# Side-chain replacements in a minibinder against Lactonifactor phosphoglycolate phosphatase

An arginine projecting from a helix, with a tryptophan beside it and lysines farther along, marked the modelled binding site on phosphoglycolate phosphatase from Lactonifactor. All structures and effects reported here were computed rather than measured, with each effect resting on how a predicted interface was rated.

Target sequence: MNLLFDYDGTLHDCARIYIPAFREVYRRITEAGYVPFREWRDAEITKWLGYSPRDMWNVFLPSLSDREKEKYSKAIGTCMEEQTDSGNAHLYPGAEEMLEELKQAGHTLLLLSNCKTAYMEQHRRIFQLDRYFTGYYPAEAYGYQEKWRIFPIIEKKHPGTYVVIGDRLHDMEIRERWGIPAIGCAYGYGKPEELREANGIAESIEGVKQEIDRIGDRAG

Starting binder sequence: MSIKELSDKFKEKMKKIIEEIKNANAETFEKLEKEYEELAKLVFDFLDEAEKESSEEDKEIISELLDEFIDFMEEYPERAEEVKERERKAKEN

Predicted structure:
Amino acid sequence: MNLLFDYDGTLHDCARIYIPAFREVYRRITEAGYVPFREWRDAEITKWLGYSPRDMWNVFLPSLSDREKEKYSKAIGTCMEEQTDSGNAHLYPGAEEMLEELKQAGHTLLLLSNCKTAYMEQHRRIFQLDRYFTGYYPAEAYGYQEKWRIFPIIEKKHPGTYVVIGDRLHDMEIRERWGIPAIGCAYGYGKPEELREANGIAESIEGVKQEIDRIGDRAG
Amino acid sequence: MSIKELSDKFKEKMKKIIEEIKNANAETFEKLEKEYEELAKLVFDFLDEAEKESSEEDKEIISELLDEFIDFMEEYPERAEEVKERERKAKEN
Repeated sequence: MNLLFDYDGTLHDCARIYIPAFREVYRRITEAGYVPFREWRDAEITKWLGYSPRDMWNVFLPSLSDREKEKYSKAIGTCMEEQTDSGNAHLYPGAEEMLEELKQAGHTLLLLSNCKTAYMEQHRRIFQLDRYFTGYYPAEAYGYQEKWRIFPIIEKKHPGTYVVIGDRLHDMEIRERWGIPAIGCAYGYGKPEELREANGIAESIEGVKQEIDRIGDRAG
Repeated sequence: MSIKELSDKFKEKMKKIIEEIKNANAETFEKLEKEYEELAKLVFDFLDEAEKESSEEDKEIISELLDEFIDFMEEYPERAEEVKERERKAKEN
């Protein structure tokens, strides 16, 4: 089967690089006088994971100009890049073993992520993702369109039977629009209601492979 | 404007953007990025509406547009990365 994976919150523990990047940029924003300082819980910060940069700023600080939003988005990206280069990026435990098993079982592995091309290229290099993945689809390359709009482009390049694996509503929208089976990753950053339309729920990386196998057995 | 006329206009704009990105520099690149994003949104919106209503003739027109759009969405990002790399090297000098 063609297995279409989300990255952050599904394979990559993005919070490890995102939380310190957000805190540093938030410090700069408060020092610039745009917002008073307040304490942020890690859980509050992690809810931004999975948003596009545009959507995040429109919710967090809608009064910032487009230029300012772009400036601080770049700053977050730069801080995350630095965290990754410093060795702070981690895939979830068991993720690489799972990806290897799925590849050896004859599956084609594809990444579809709400991210910049440069972000995906850095992680591709750092984690040597070409060992597992055949194709990479950063949303930036596709005008930051919804994942369900990008899916037909991917399907044309890789015909066959698909399963979508992700932790957020954006991943489930592919199923809702196209009828593609979806596995919801409850261990990620999404709320339980975001995964309501999933065909199966994985509580761990190990559970993801079990759900993929179950869907493959029903398809025959 | 008919589905055929609008489809032909989208194809023309896609060809123009590909030609322009091949020759882009730092001055023109930022504008092209905005044009790319805007055109992509318009073509996606058009294809979504066409899915709801289509004659047999319109289905062929839509299928041809979709094929060209997929090729466009594959090519533009590659050309854009080439421009970014070229401009980055120019700044190092």

The starting binder faced the target with helices 2 and 3. On helix 2, Phe44, Asp45 and Asp48 gathered around that arginine, target Arg149. On helix 3, Ile70, Met73 and Pro77 lay along a surface formed by target Ala141, Tyr142, Ile153 and Lys156. Each candidate was made from, and compared with, the best design so far.

## D48N and K84G

The candidate carrying D48N and K84G was predicted to bind much worse than the starting design. Binder Asp48 had rested against target Trp148 and formed a salt bridge with Arg149, whereas binder Lys84 only grazed target Glu140. The candidate could not be placed reliably on the target. Losing the charge at position 48 was a plausible cause, although glycine may also have destabilized helix 3.

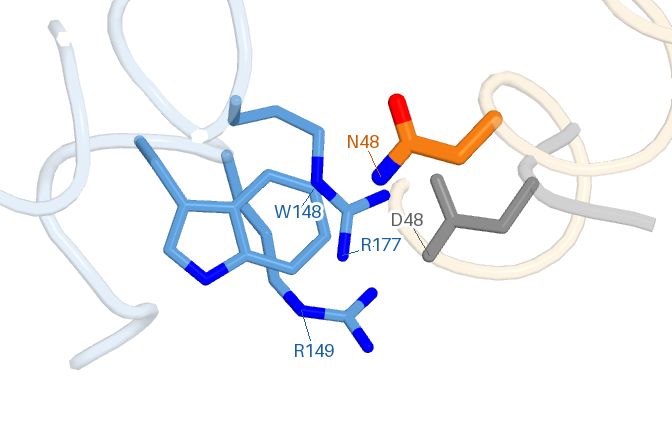
D48N is shown near target Trp148, Arg149 and Arg177, with the old side chain gray, the new one orange and target residues blue. Dashes in these pictures mark polar contacts in a single prediction; a bond that most other predictions lack is treated as absent in the text.

## D48N and E51R

Combining D48N with E51R made predicted binding much weaker, and no dependable pose emerged. The replacements removed the binder acids that had paired with target Arg149 and Arg177, respectively. A more positive helix 2 probably suited this basic surface poorly, but the effects of the two replacements could not be separated.

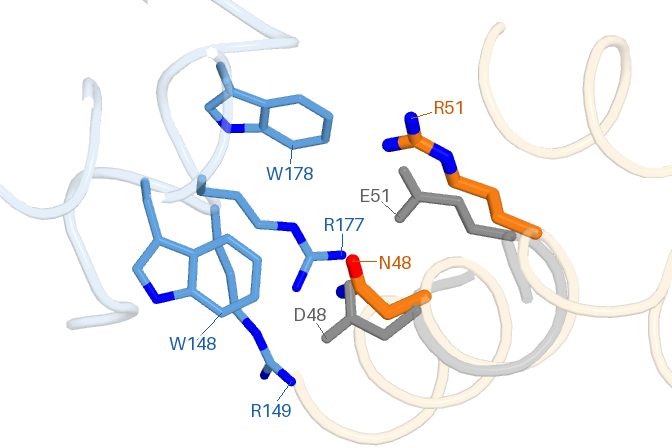
D48N and E51R are laid onto the earlier pose, beside target Trp148, Arg149, Arg177 and Trp178.

## E51Q and E81A

Predicted affinity decreased with E51Q and E81A. Binder Glu51 had formed a salt bridge with target Arg177, and binder Glu81 had brushed target Thr117; neither new residue kept a steady contact. The lost charge pair may have contributed, and the starting design was retained.

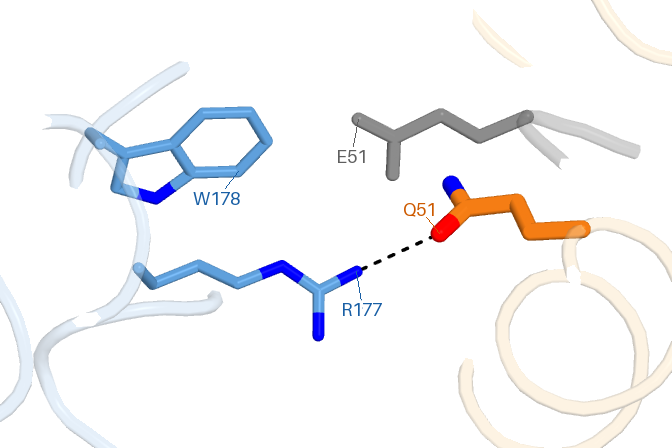
E51Q is shown with target Arg177 and Trp178.

## D67S and E74A

With D67S and E74A on helix 3, the candidate was expected to be a much stronger binder. Ser67 gave up the salt bridge from Asp67 to target Lys156. Where Glu74 had lain against target Lys157, Ala74 only lightly touched that lysine and Ile153.

Elsewhere, binder Glu78 gained a salt bridge with Lys157 and binder Pro77 settled against target Tyr142, although binder Ile70 left Ile153. Smaller side chains may have let the helix seat more favorably, but neither replacement could be credited alone. Both were carried forward in the best design so far.

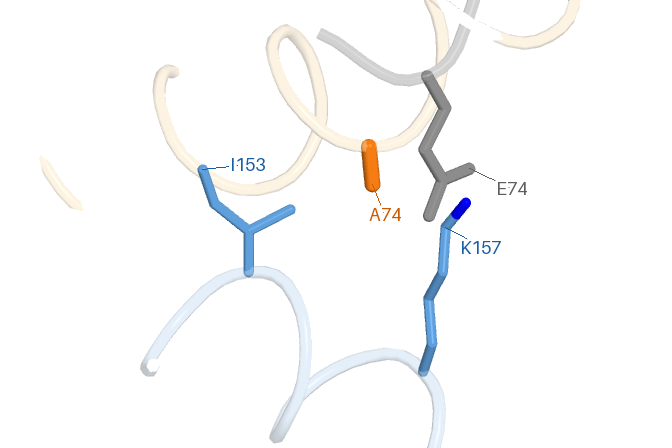
E74A is shown with target Ile153 and Lys157.

## E51R

E51R alone caused a large decrease in predicted affinity. In the best design so far, binder Glu51 no longer held a steady target contact, and Arg51 made none either, so direct contacts did not explain the result. Longer-range repulsion from target Arg177 was one possibility.

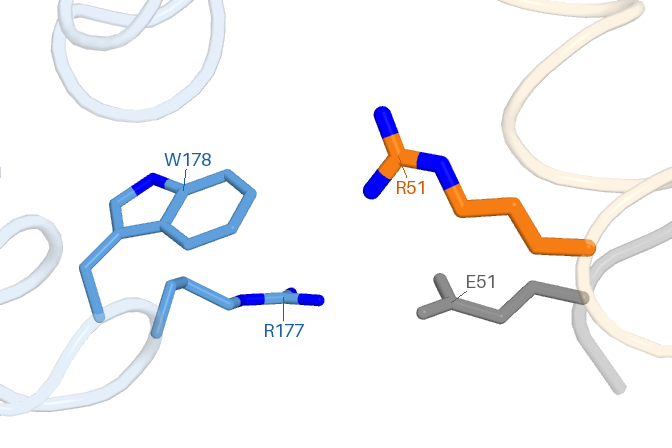
E51R is shown with target Arg177 and Trp178.

## F44T and D48T

The pair F44T and D48T was predicted to bind much worse. Binder Phe44 had packed against target Gln145 and Arg149, while binder Asp48 paired with the arginine's charge. With threonines at both positions, the binder had no reliable placement. Threonine offers neither a broad ring nor a negative charge, and its branched side chain is less suited to helices, so several losses may have combined.

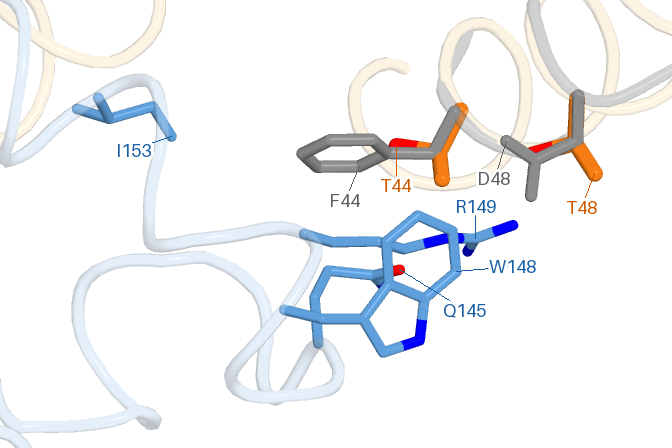
F44T and D48T are laid onto the earlier pose, beside target Gln145, Trp148, Arg149 and Ile153.

## I70A and E78I

Predicted binding was much weaker after I70A and E78I. Binder Ile70 had leaned on target Lys156, whereas Ala70 only grazed Ile153, and binder Ile78 offered no steady contact in place of the salt bridge to Lys157.

The pose shifted. On helix 2, Phe44, Asp48 and Glu51 gained packing against target Ile153, Trp148 and Trp178, respectively. On helix 3, Asp71 lost its salt bridge to target Lys156, Met73 left Ile153, and Pro77 left Tyr142. The new contacts apparently did not compensate for the loosening of helix 3.

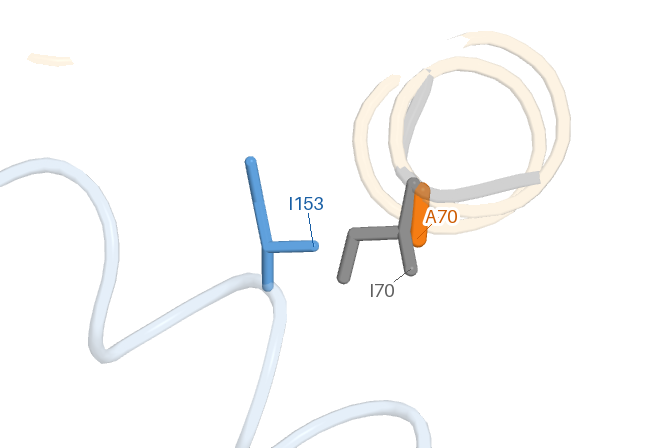
I70A is shown with target Ile153, with the old binder laid onto the new pose.

## F44Q and D71E

F44Q together with D71E gave a candidate expected to be a far weaker binder. Binder Phe44 had covered target Gln145 and Arg149, and binder Asp71 had paired with target Lys156; the new pose was too uncertain to assign contacts. Because D71E preserved the charge, loss of the ring seemed the likelier cause, though the longer acid was not tested alone.

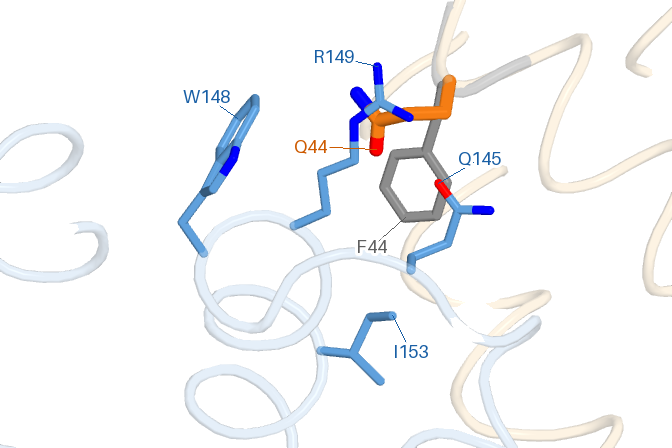
F44Q is laid onto the earlier pose, beside target Gln145, Trp148, Arg149 and Ile153.

## A74D

The A74D candidate was predicted to bind worse. Unlike the lightly touching alanine, binder Asp74 packed against target Lys157 and formed a salt bridge with it, while binder Ile70 regained target Ile153. These added contacts did not account for the decline. The cost of stripping water from an acid, or aspartate's poorer fit to a helix, may have outweighed them. Ala74 was kept.

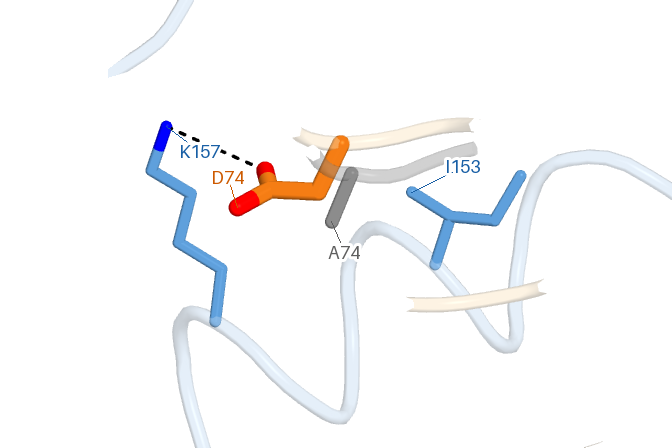
A74D is shown with target Ile153 and Lys157.

## F44V

Predicted affinity decreased sharply with F44V. Binder Val44 still touched target Gln145 but lost the packing that phenylalanine had made with Arg149. The pose moved, separating binder Asp45 from target Arg149, Ile70 from Lys156, and Pro77 from Ala141. This single replacement suggested that hydrophobic character was not enough at position 44, and that the ring's size and flat face helped position the whole binder.

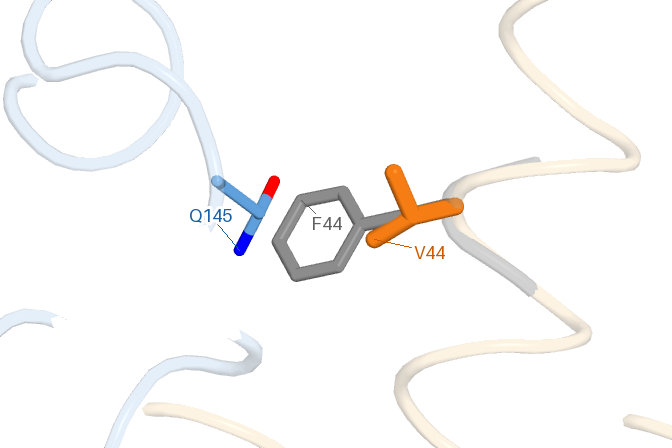
F44V is shown with target Gln145, with the old binder laid onto the new pose.

## D45E

D45E weakened predicted binding. Binder Asp45 had formed a salt bridge with target Arg149, but Glu45 held no steady contact despite having the same charge. Binder Ala74 gained packing against target Lys157, while Pro77 lost its contact with target Ala141. The extra methylene group probably placed the carboxylate poorly for the arginine.

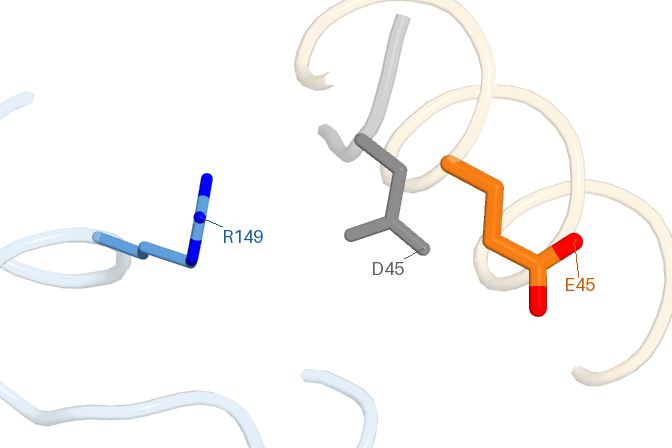
D45E is shown with target Arg149.

## L66K

The L66K candidate was predicted to bind better. Neither Leu66 nor Lys66, on binder helix 3, made a steady target contact, although binder Ala74 now packed against target Lys157. The benefit was presumably indirect, perhaps through a small adjustment of the helix, and the contacts left its cause unclear. L66K joined D67S and E74A in the best design so far.

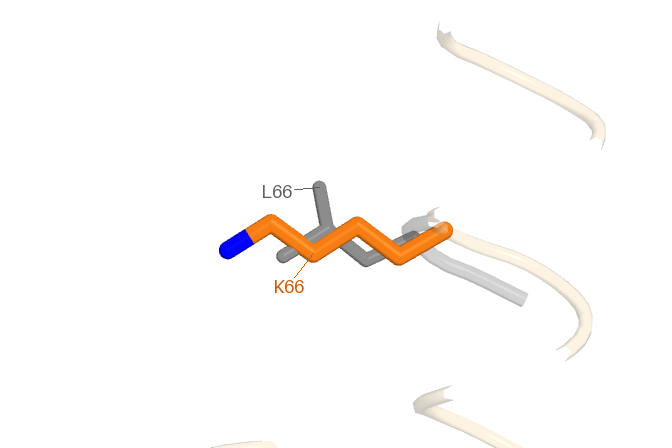
L66K is shown with no target residue close enough to be drawn.

## D45Q

With D45Q, predicted affinity decreased. Binder Gln45 made no steady contact in place of the salt bridge to target Arg149, and a hydrogen bond from the backbone of binder Ala74 to target Lys157 also disappeared. Since both glutamate and glutamine had lost the arginine, position 45 appeared to favor an acid with aspartate's short reach.

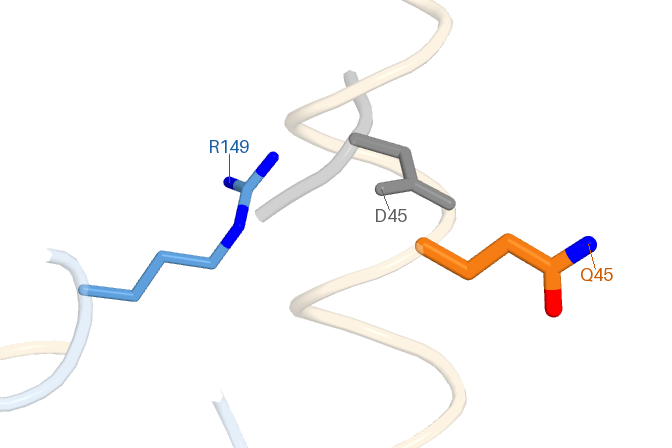
D45Q is shown with target Arg149.

## D48L and E51R

The combination of D48L and E51R was expected to give a much weaker binder, and it yielded no trustworthy pose. Leucine could not reproduce the salt bridge from binder Asp48 to target Arg149, while Glu51 had no steady contact to lose. Because E51R alone had already been strongly unfavorable, the cost of the leucine remained uncertain.

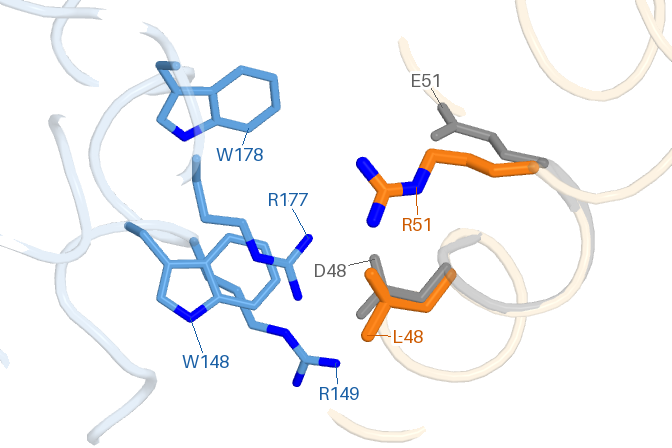
D48L and E51R are laid onto the earlier pose, beside target Trp148, Arg149, Arg177 and Trp178.

## A40I

Predicted binding became much weaker with A40I. Ala40, on binder helix 2, had made no steady target contact, whereas Ile40 pressed against target Tyr142 and Gly143. Meanwhile, the backbone of binder Ala74 lost its hydrogen bond to target Lys157. The added bulk may have acted as a wedge, making local contacts while disturbing the fit of helix 3.

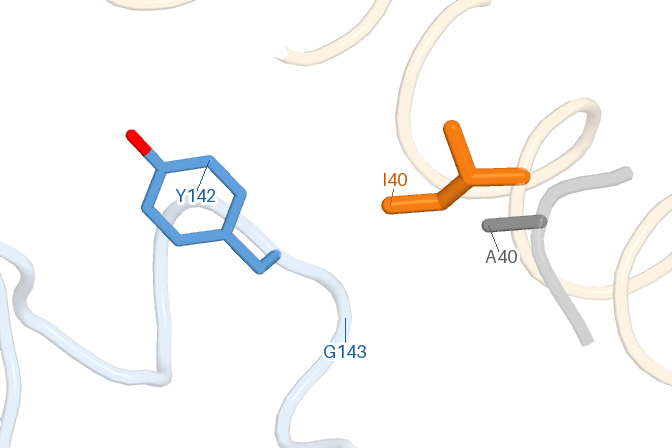
A40I is shown with target Tyr142 and Gly143.

## The final design and the target's preferences

The best design overall carried D67S, E74A and L66K. It had a confidently modelled interface and was predicted to bind much better than the starting design.

Final binder sequence: MSIKELSDKFKEKMKKIIEEIKNANAETFEKLEKEYEELAKLVFDFLDEAEKESSEEDKEIISELKSEFIDFMAEYPERAEEVKERERKAKEN

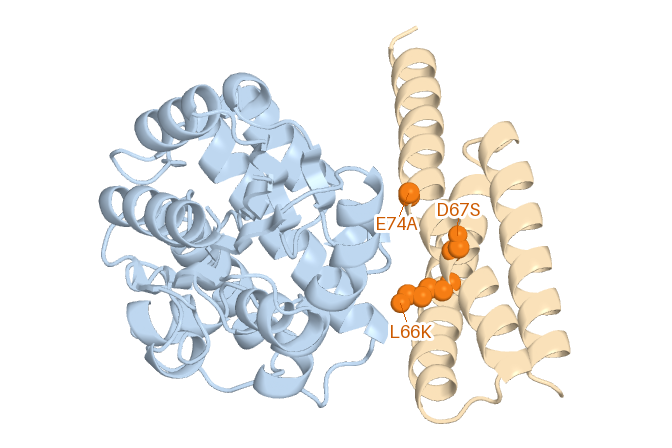
The final complex is shown with the target pale blue, the binder pale orange and the side chains that differ from the start as orange spheres.

On binder helix 2, the predictions favored an aromatic ring and short acids around target Arg149: Phe44 for packing, and Asp45 and Asp48 for salt bridges. Single replacements supported the choices at positions 44 and 45, whereas position 48 was changed only in combination. Binder Tyr36, which was never varied, added a hydrogen bond to the backbone of target Ala141.

On helix 3, the favored design set nonpolar Ile70, Met73 and Pro77 against target Ala141, Tyr142, Ile153 and Lys156, with binder Asp71 and Glu78 pairing with Lys156 and Lys157. Alanine was preferred at position 74, alongside serine at 67 and lysine at 66. Binder Glu81 remained near the like-charged target Glu121, a possible mismatch that was not tested alone.

The predictions argued against removing the ring at binder position 44, lengthening the side chain at 45, or placing arginine at 51, isoleucine at 40 or aspartate at 74. Overall, they favored precisely placed acids around a close-fitting nonpolar surface, with small side chains kept at positions 40 and 74 even though larger ones added contacts.